# Tuning a minibinder against a pesticin-like domain

The target is a pesticin C-terminal domain-containing protein from Enterobacterales. Its binding site is a mostly helical surface where hydrophobic and aromatic side chains mix with polar and charged ones.

Target sequence: MLEPKEGLLTFRAEGNNLACSRYYSRKLHWPGVASKCNAYGQGVTFGRGYDMKHRSAGEIIADLTYVGIPLGQAKKIAGGAYKSHCAASDFVKNNTGSTIELTEHQQLRLFEKVCARYVKDSIRFYYKYKKQNSVLWNKLHGTLQEVFVDMKYQGY

Starting minibinder, 64 residues: QRNSPFVRAAEGGEGETLVRRFSELSGGPRSIVEDAFDAMYASMRRRARRRGRFPSRRLRILLQ

Co-folded model of the target and the binder:
């Protein structure tokens, strides 16, 4: 099974590779309830929590072509840029049948690319807010490190 | 025992349970776990997006 070395808890929580699962993450998806779309502020999502709500089309195209998505498909998927609530729900409904799925390897590479920033932020903010005599980041149990990373991944 | 800002702020007493679970997981002293969660909580408060609540539902999902 292809899994990242960092952000593992986030990666596992943000989807799976089970094609029949409601949490299958390798196709374009929106993690809300369509009949109540106004109550869900999440954006168009691809892979393991790659949420487009705060991403420009240019950023999305760059990230997707980096992992090997053909440019035409990357441009189509990038139509999800800045969408949330019902706009995101509708975009997924209208486009999930005509957009490609990520391979497991592409899903992993996309996650690793964006997760690296959150790991750096986690370390930076840990040192900013720790007590003077608290242990160094590398001495924290890996699960504590992963929880901190997930908080940054979630926008905390 | 409960001087940790994280422990005081966590909903439903979950802060104490989380600190205990992570201390057991790591085999390490409780103070290391409290210090880490306090740093997380301080970081979260500076963003001011949530009213100081730690996202306990998300944490339960992560630990499944």
């Amino acid at each position: 099974m292809l899994e990242p070395k960092e952000g593992l808890l986030t990666f596992r929580a943000e989807g799976n590779n089970l094609a029949c699962s409601r949490y299958y993450s390798r196709k374009l998806h929106w993690p809300g309830v369509a009949s109540k779309c106004n109550a869900y502020g999440q954006g168009v999502t691809f892979g393991r929590g790659y949420d487009m709500k705060h991403r420009s089309a240019g950023e999305i195209i760059a990230d997707l072509t980096y992992v090997g998505i053909p440019l035409g498909q990357a441009k189509k998927i990038a139509g999800g840029a800045y969408k949330s609530h019902c706009a995101a729900s509708d975009f997924v409904k209208n486009n999930t049948g005509s957009t490609i799925e990520l391979t497991e390897h592409q899903q992993l590479r996309l996650f690793e690319k964006v997760c690296a920033r959150y790991v750096k932020d986690s370390i930076r903010f840990y040192y900013k807010y720790k007590k003077q005599n608290s242990v160094l980041w590398n001495k924290l149990h890996g699960t504590l490190q992963e929880v901190f990373v997930d908080m940054k991944y979630q926008g905390y | 025992q409960r001087n940790s800002p994280f422990v005081r702020a966590a909903e439903g007493g979950e802060g104490e349970t989380l600190v205990r679970r992570f201390s057991e997981l790591s085999g390490g002293p409780r103070s290391i776990v409290e210090d880490a969660f306090d740093a997380m909580y301080a970081s979260m408060r500076r963003r001011a997006r949530r009213r100081g609540r730690f996202p306990s539902r998300r944490l339960r999902i992560l630990l499944q």

The binder meets the site with its second, third and fourth helices and a connecting loop. Across from them lie the target's hydrophobic L144, V147, F148 and M151, along with Y126, Y129, H141 and their neighbors. Nothing here has been tested at the bench: both the structures and the effects on binding are computed.

Each step makes one replacement in the baseline, the best design up to that point.

## 1. F22W

Problem: The binder's F22, in helix 2, rests against the target's T143, L144 and V147. What happens when it becomes tryptophan?

Solution: Predicted binding is much weaker, and the variant cannot be reliably placed on the target. The double ring may be too large for a space that accommodates phenylalanine.

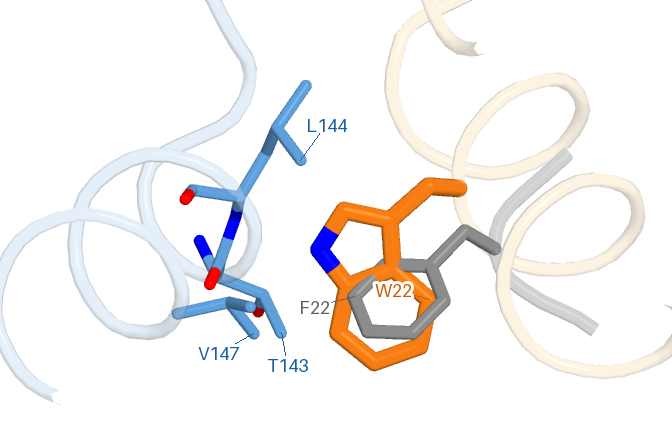
F22W beside target T143, L144 and V147, with the old side chain in gray, the new one in orange and target residues in blue. Each close-up shows one of several predicted models, with close polar atoms joined by dashes; the text counts only contacts that most of the models share.

## 2. L25N

Problem: Further along helix 2, L25 touches the target's H141 and T143. How does asparagine fare beside these polar residues?

Solution: L25N is expected to hurt, and its contacts are uncertain. Even polar residues offer surfaces to pack against, which leucine probably covers better than an amide does.

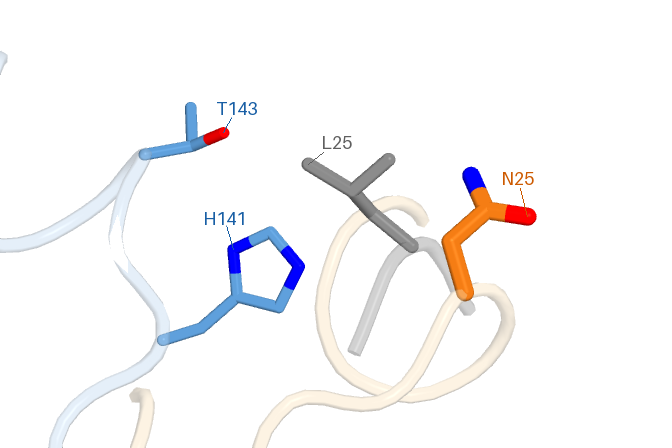
L25N overlaid on the baseline pose, with target H141 and T143.

## 3. A36Y

Problem: A36, in the binder's helix 3, only grazes the target's Y126, L140, L144 and F148. What does a tyrosine do here?

Solution: A36Y is a far poorer predicted binder, with no dependable arrangement on the target. Light contact need not mean there is room for a ring.

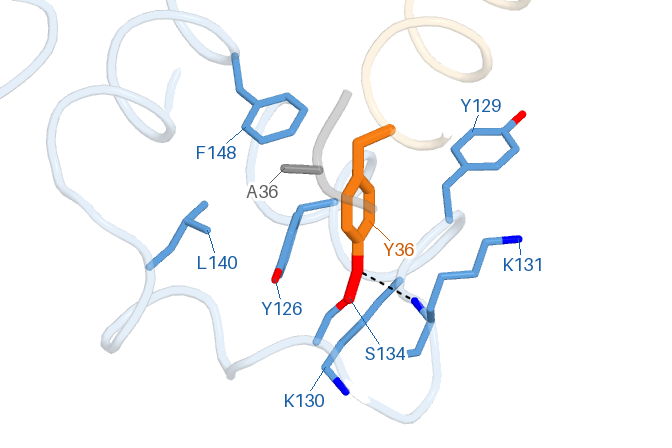
A36Y among target residues including Y126, L140 and F148.

## 4. A39E

Problem: One turn along, the binder's A39 sits against the target's Y126, Y129 and K130. How does glutamate compare?

Solution: The replacement is computed to be strongly unfavorable, and no clear complex emerges. Despite the nearby lysine, pushing a longer, charged side chain against two tyrosines is likely costly.

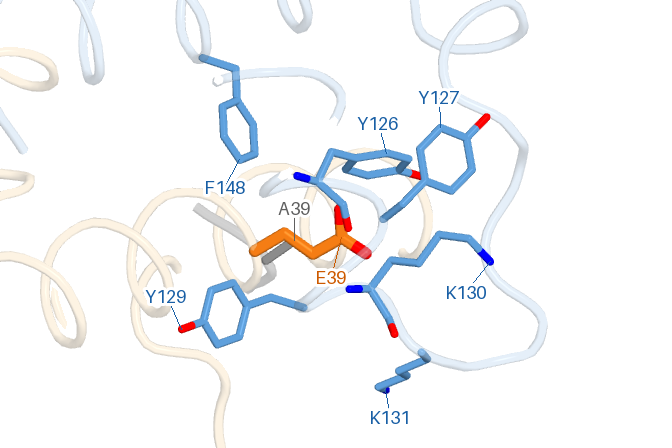
A39E overlaid on the baseline pose, near target Y126, Y129, K130 and K131.

## 5. A36K

Problem: What if the binder's A36, lightly touching the target's Y126, L140, L144 and F148, becomes a flexible lysine?

Solution: This is predicted to diminish binding sharply, leaving the binder's position unresolved. Lysine adds length and charge in largely hydrophobic surroundings, and either could be responsible.

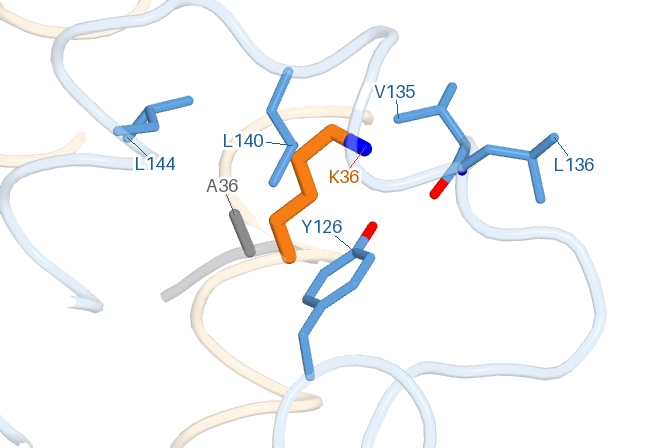
A36K overlaid on the baseline pose, near target Y126, L140 and L144.

## 6. S43E

Problem: S43, at the end of helix 3, touches the target's Y129 and hydrogen bonds to its K152. What comes of placing glutamate opposite that lysine?

Solution: Predicted binding is far weaker. A salt bridge is plausible on paper, but no trustworthy structure supports one. Glutamate may be too long for the gap serine occupies.

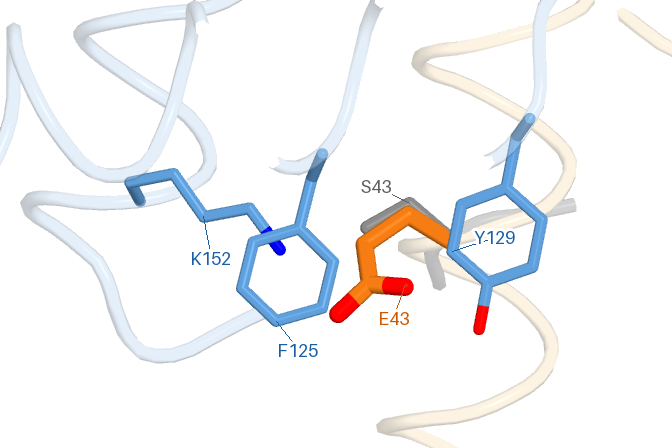
S43E overlaid on the baseline pose, with target F125, Y129 and K152.

## 7. A36I

Problem: The binder's A36 brushes a cluster of target rings and leucines. How does hydrophobic isoleucine behave there?

Solution: A36I is expected to hurt badly, and its placement is unclear. Aromatic, charged and aliphatic replacements all lose here, which suggests that size is the shared obstacle.

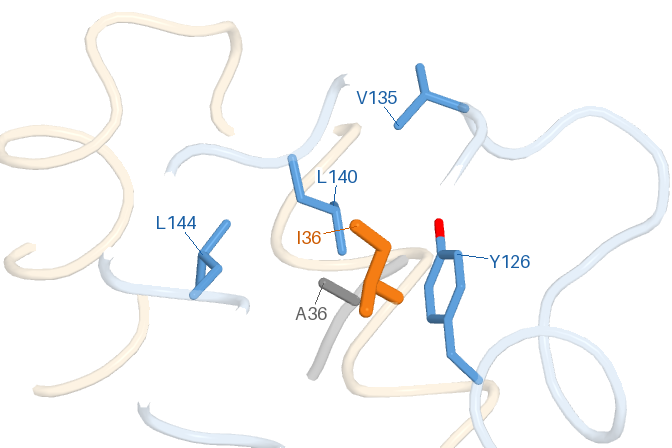
A36I overlaid on the baseline pose, with target Y126, V135, L140 and L144.

## 8. S43T

Problem: The binder's S43 contacts the target's Y129 and K152. What about threonine, which keeps the hydroxyl and adds a methyl group?

Solution: The result is a much poorer predicted binder without a settled pose. As with glutamate, crowding is a possible cause, and threonine's branched side chain is also an awkward fit in helices.

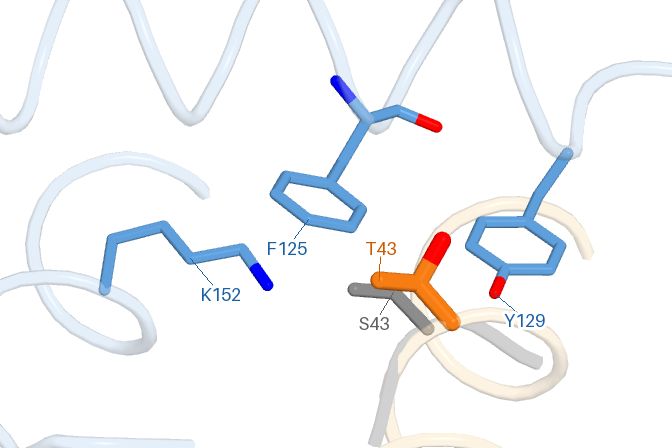
S43T overlaid on the baseline pose, with target F125, Y129 and K152.

## 9. L63M

Problem: L63, in the binder's helix 4, makes only glancing contact with the target's T143. Does methionine change anything?

Solution: L63M is computed to be highly unfavorable, and the binding geometry becomes uncertain. So slight a contact does not explain so large an effect.

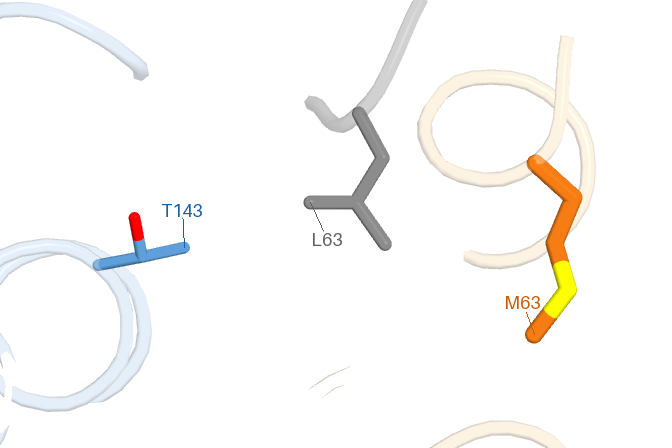
L63M overlaid on the baseline pose, with target T143.

## 10. L25S

Problem: The binder's L25 lies against the target's H141 and T143. What follows from shrinking it to serine?

Solution: Predicted binding is weaker, with no reliable contacts to inspect. Serine and asparagine both give up leucine's nonpolar surface, a likely reason for both losses.

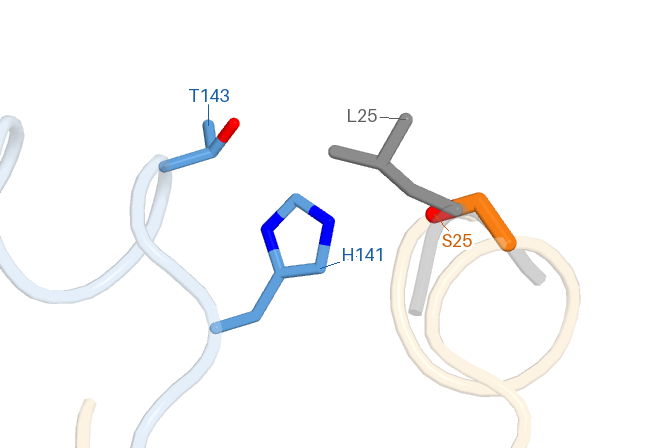
L25S overlaid on the baseline pose, with target H141 and T143.

## 11. A39Y

Problem: The binder's A39 meets the target's Y126, Y129 and K130. How does another tyrosine fare in that company?

Solution: A39Y is predicted to diminish binding greatly, and no convincing complex forms. Stacking rings takes space, which this position probably lacks.

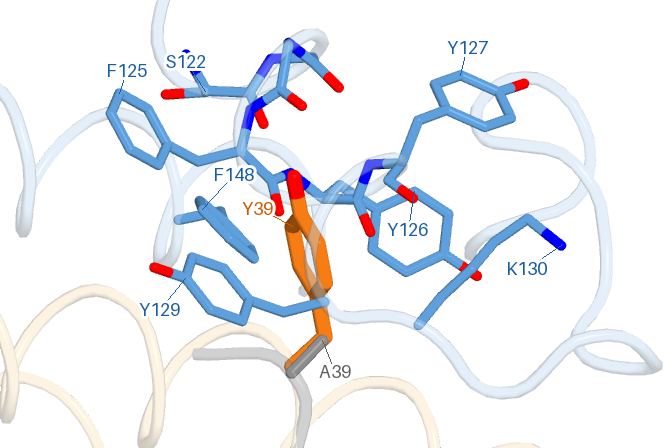
A39Y overlaid on the baseline pose, near target F125, Y126, Y129 and K130.

## 12. A39Q

Problem: Facing the same target tyrosines and lysine, what if the binder's A39 becomes neutral, flexible glutamine?

Solution: It too is expected to hurt severely, and the pose is in doubt. Charge alone cannot account for the losses with glutamate, tyrosine and glutamine, but all three are bigger than alanine.

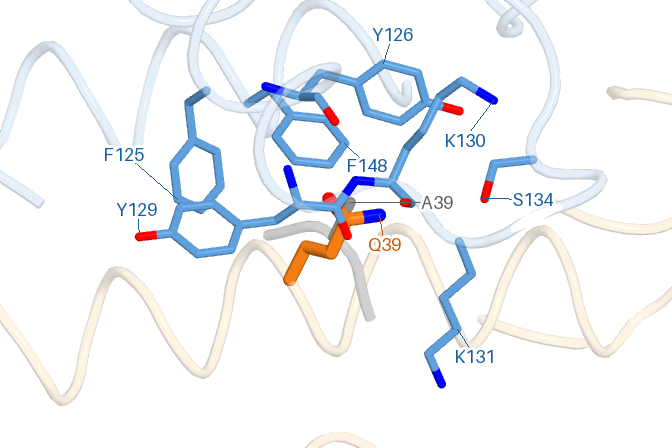
A39Q among target residues including Y126, Y129 and K130.

## 13. A42T

Problem: A42, in the binder's helix 3, leans on the target's Y129. What is the effect of threonine?

Solution: Predicted binding is much weaker, and the new contacts cannot be established. A branched side chain may crowd the ring or strain the helix. The starting design is still the baseline.

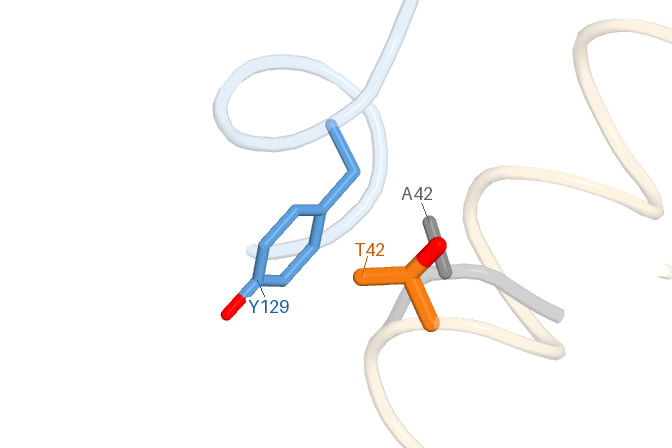
A42T beside target Y129.

## 14. S31T

Problem: S31, early in the binder's helix 3, has no consistent contact with the target. What does threonine do in this spot?

Solution: S31T is a better predicted binder and becomes the baseline. T31 makes no lasting target contact either, so contacts do not explain the gain. An effect on the binder's own shape is possible.

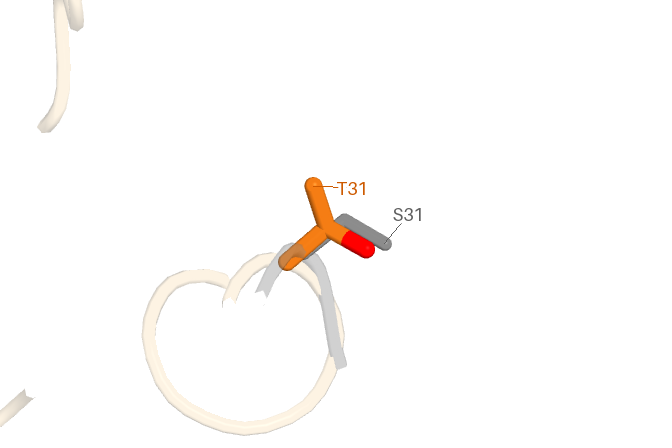
S31T, with no target residue near enough to be drawn.

## 15. I32Y

Problem: The binder's I32 touches V135, in a target loop, in the starting design. With T31 now beside it, how does tyrosine compare?

Solution: The replacement is computed to be very unfavorable, with no well-defined complex. A long, rigid ring may not fit against the loop as compact isoleucine does.

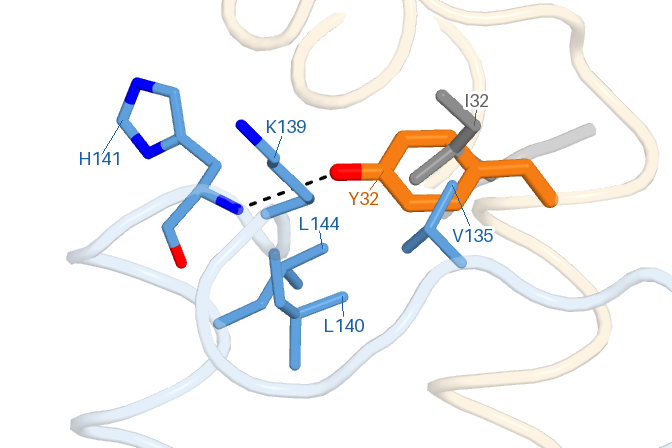
I32Y near target V135, K139, L140, H141 and L144.

## 16. F37A

Problem: F37, in the binder's helix 3, presses on the target's L144. What happens when it is trimmed to alanine?

Solution: F37A is a far poorer predicted binder and cannot be positioned with confidence. Removing the ring likely leaves a hydrophobic gap, so the apparent preference for small residues does not extend to the whole helix.

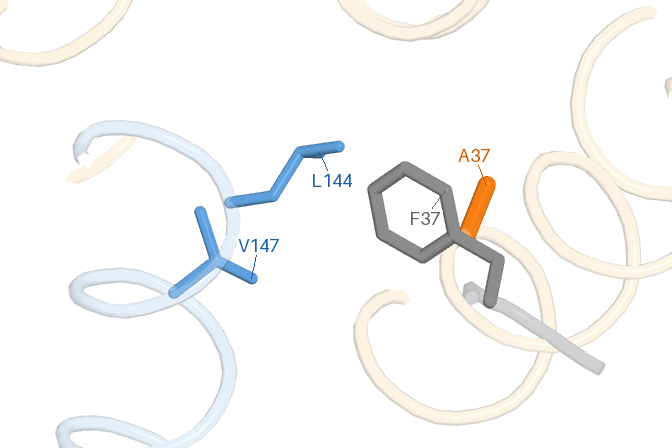
F37A with target L144 and V147.

## 17. G28S

Problem: G28 lies in the loop between the binder's helices 2 and 3, without any regular target contact. How does serine fare?

Solution: G28S is predicted to boost binding substantially, and it joins S31T in the baseline. S28 itself just brushes the target's H141 and L144. Nearby, the binder's S26 gains a backbone hydrogen bond to H141 and packing against T143 and L144.

Some contacts go: binder F22 leaves target L144, binder L59 leaves target V147, and binder D35 loses its hydrogen bond to target S134. Serine is less flexible than glycine, so it may steady the loop in a shape that seats S26 well.

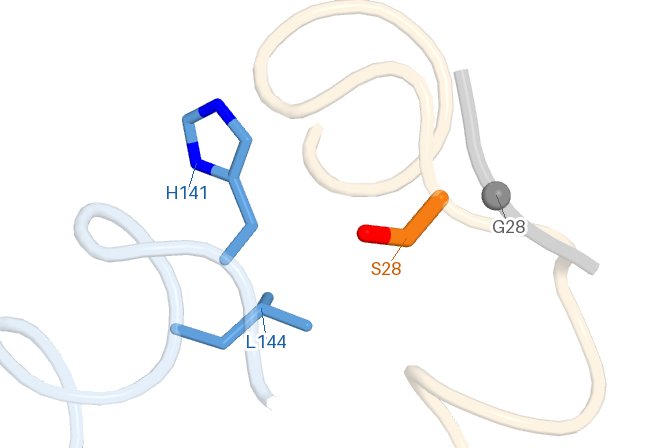
G28S with target H141 and L144.

## 18. L62M

Problem: In this baseline, L62 of helix 4 nestles against the target's L9, V147 and D150. What does methionine bring?

Solution: L62M is expected to hurt, so leucine stays. M62 touches the same residues, and binder F54 gains contact with target M151. However, binder S26 loses its backbone hydrogen bond to the target's H141 and its packing on T143 and L144. The replacement may shift the whole binder enough to loosen another part of the interface.

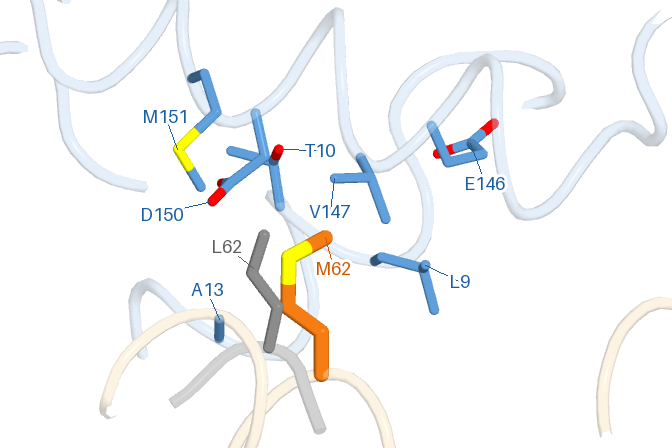
L62M among target residues including L9, V147, D150 and M151.

## The resulting design

The best design carries S31T and G28S. It is a far better predicted binder than the start, and its interface is modelled with confidence.

Final sequence: QRNSPFVRAAEGGEGETLVRRFSELSGSPRTIVEDAFDAMYASMRRRARRRGRFPSRRLRILLQ

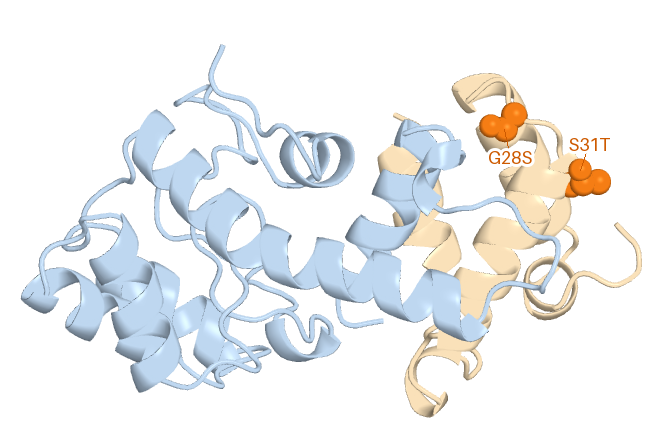
The final complex, with the target in pale blue, the binder in pale orange and the side chains that differ from the start as orange spheres.

## What this target wants from a binder

The predictions favor a hydrophobic center, with the binder's F22, V33, F37 and M40 covering the target's L144, V147, F148 and M151. Phenylalanine is preferred to tryptophan at 22 and to alanine at 37. Around that center, the binder's L25, I32, L62 and L63 each do better than the alternatives tried.

Where helix 3 passes the target's Y126 and Y129, the predictions favor small side chains: alanine at 36, 39 and 42, and serine at 43. Every larger residue tried at these positions is computed to be strongly unfavorable, whatever its chemistry.

Polar links complete the modelled interface. Binder S43 hydrogen bonds to target K152, binder D35 pairs with target K131, and binder R58 pairs with target E14 and D150, although no step tests those salt bridges. Serine is favored over glycine at 28, probably because it helps binder S26 settle against target H141. Threonine is favored at 31, for reasons the contacts leave open.

The changes to avoid, by these predictions, are added bulk facing the target's tyrosines, polar residues at 25, loss of the ring at 37, larger rings at 22 or 32, and methionine for leucine at 62 or 63.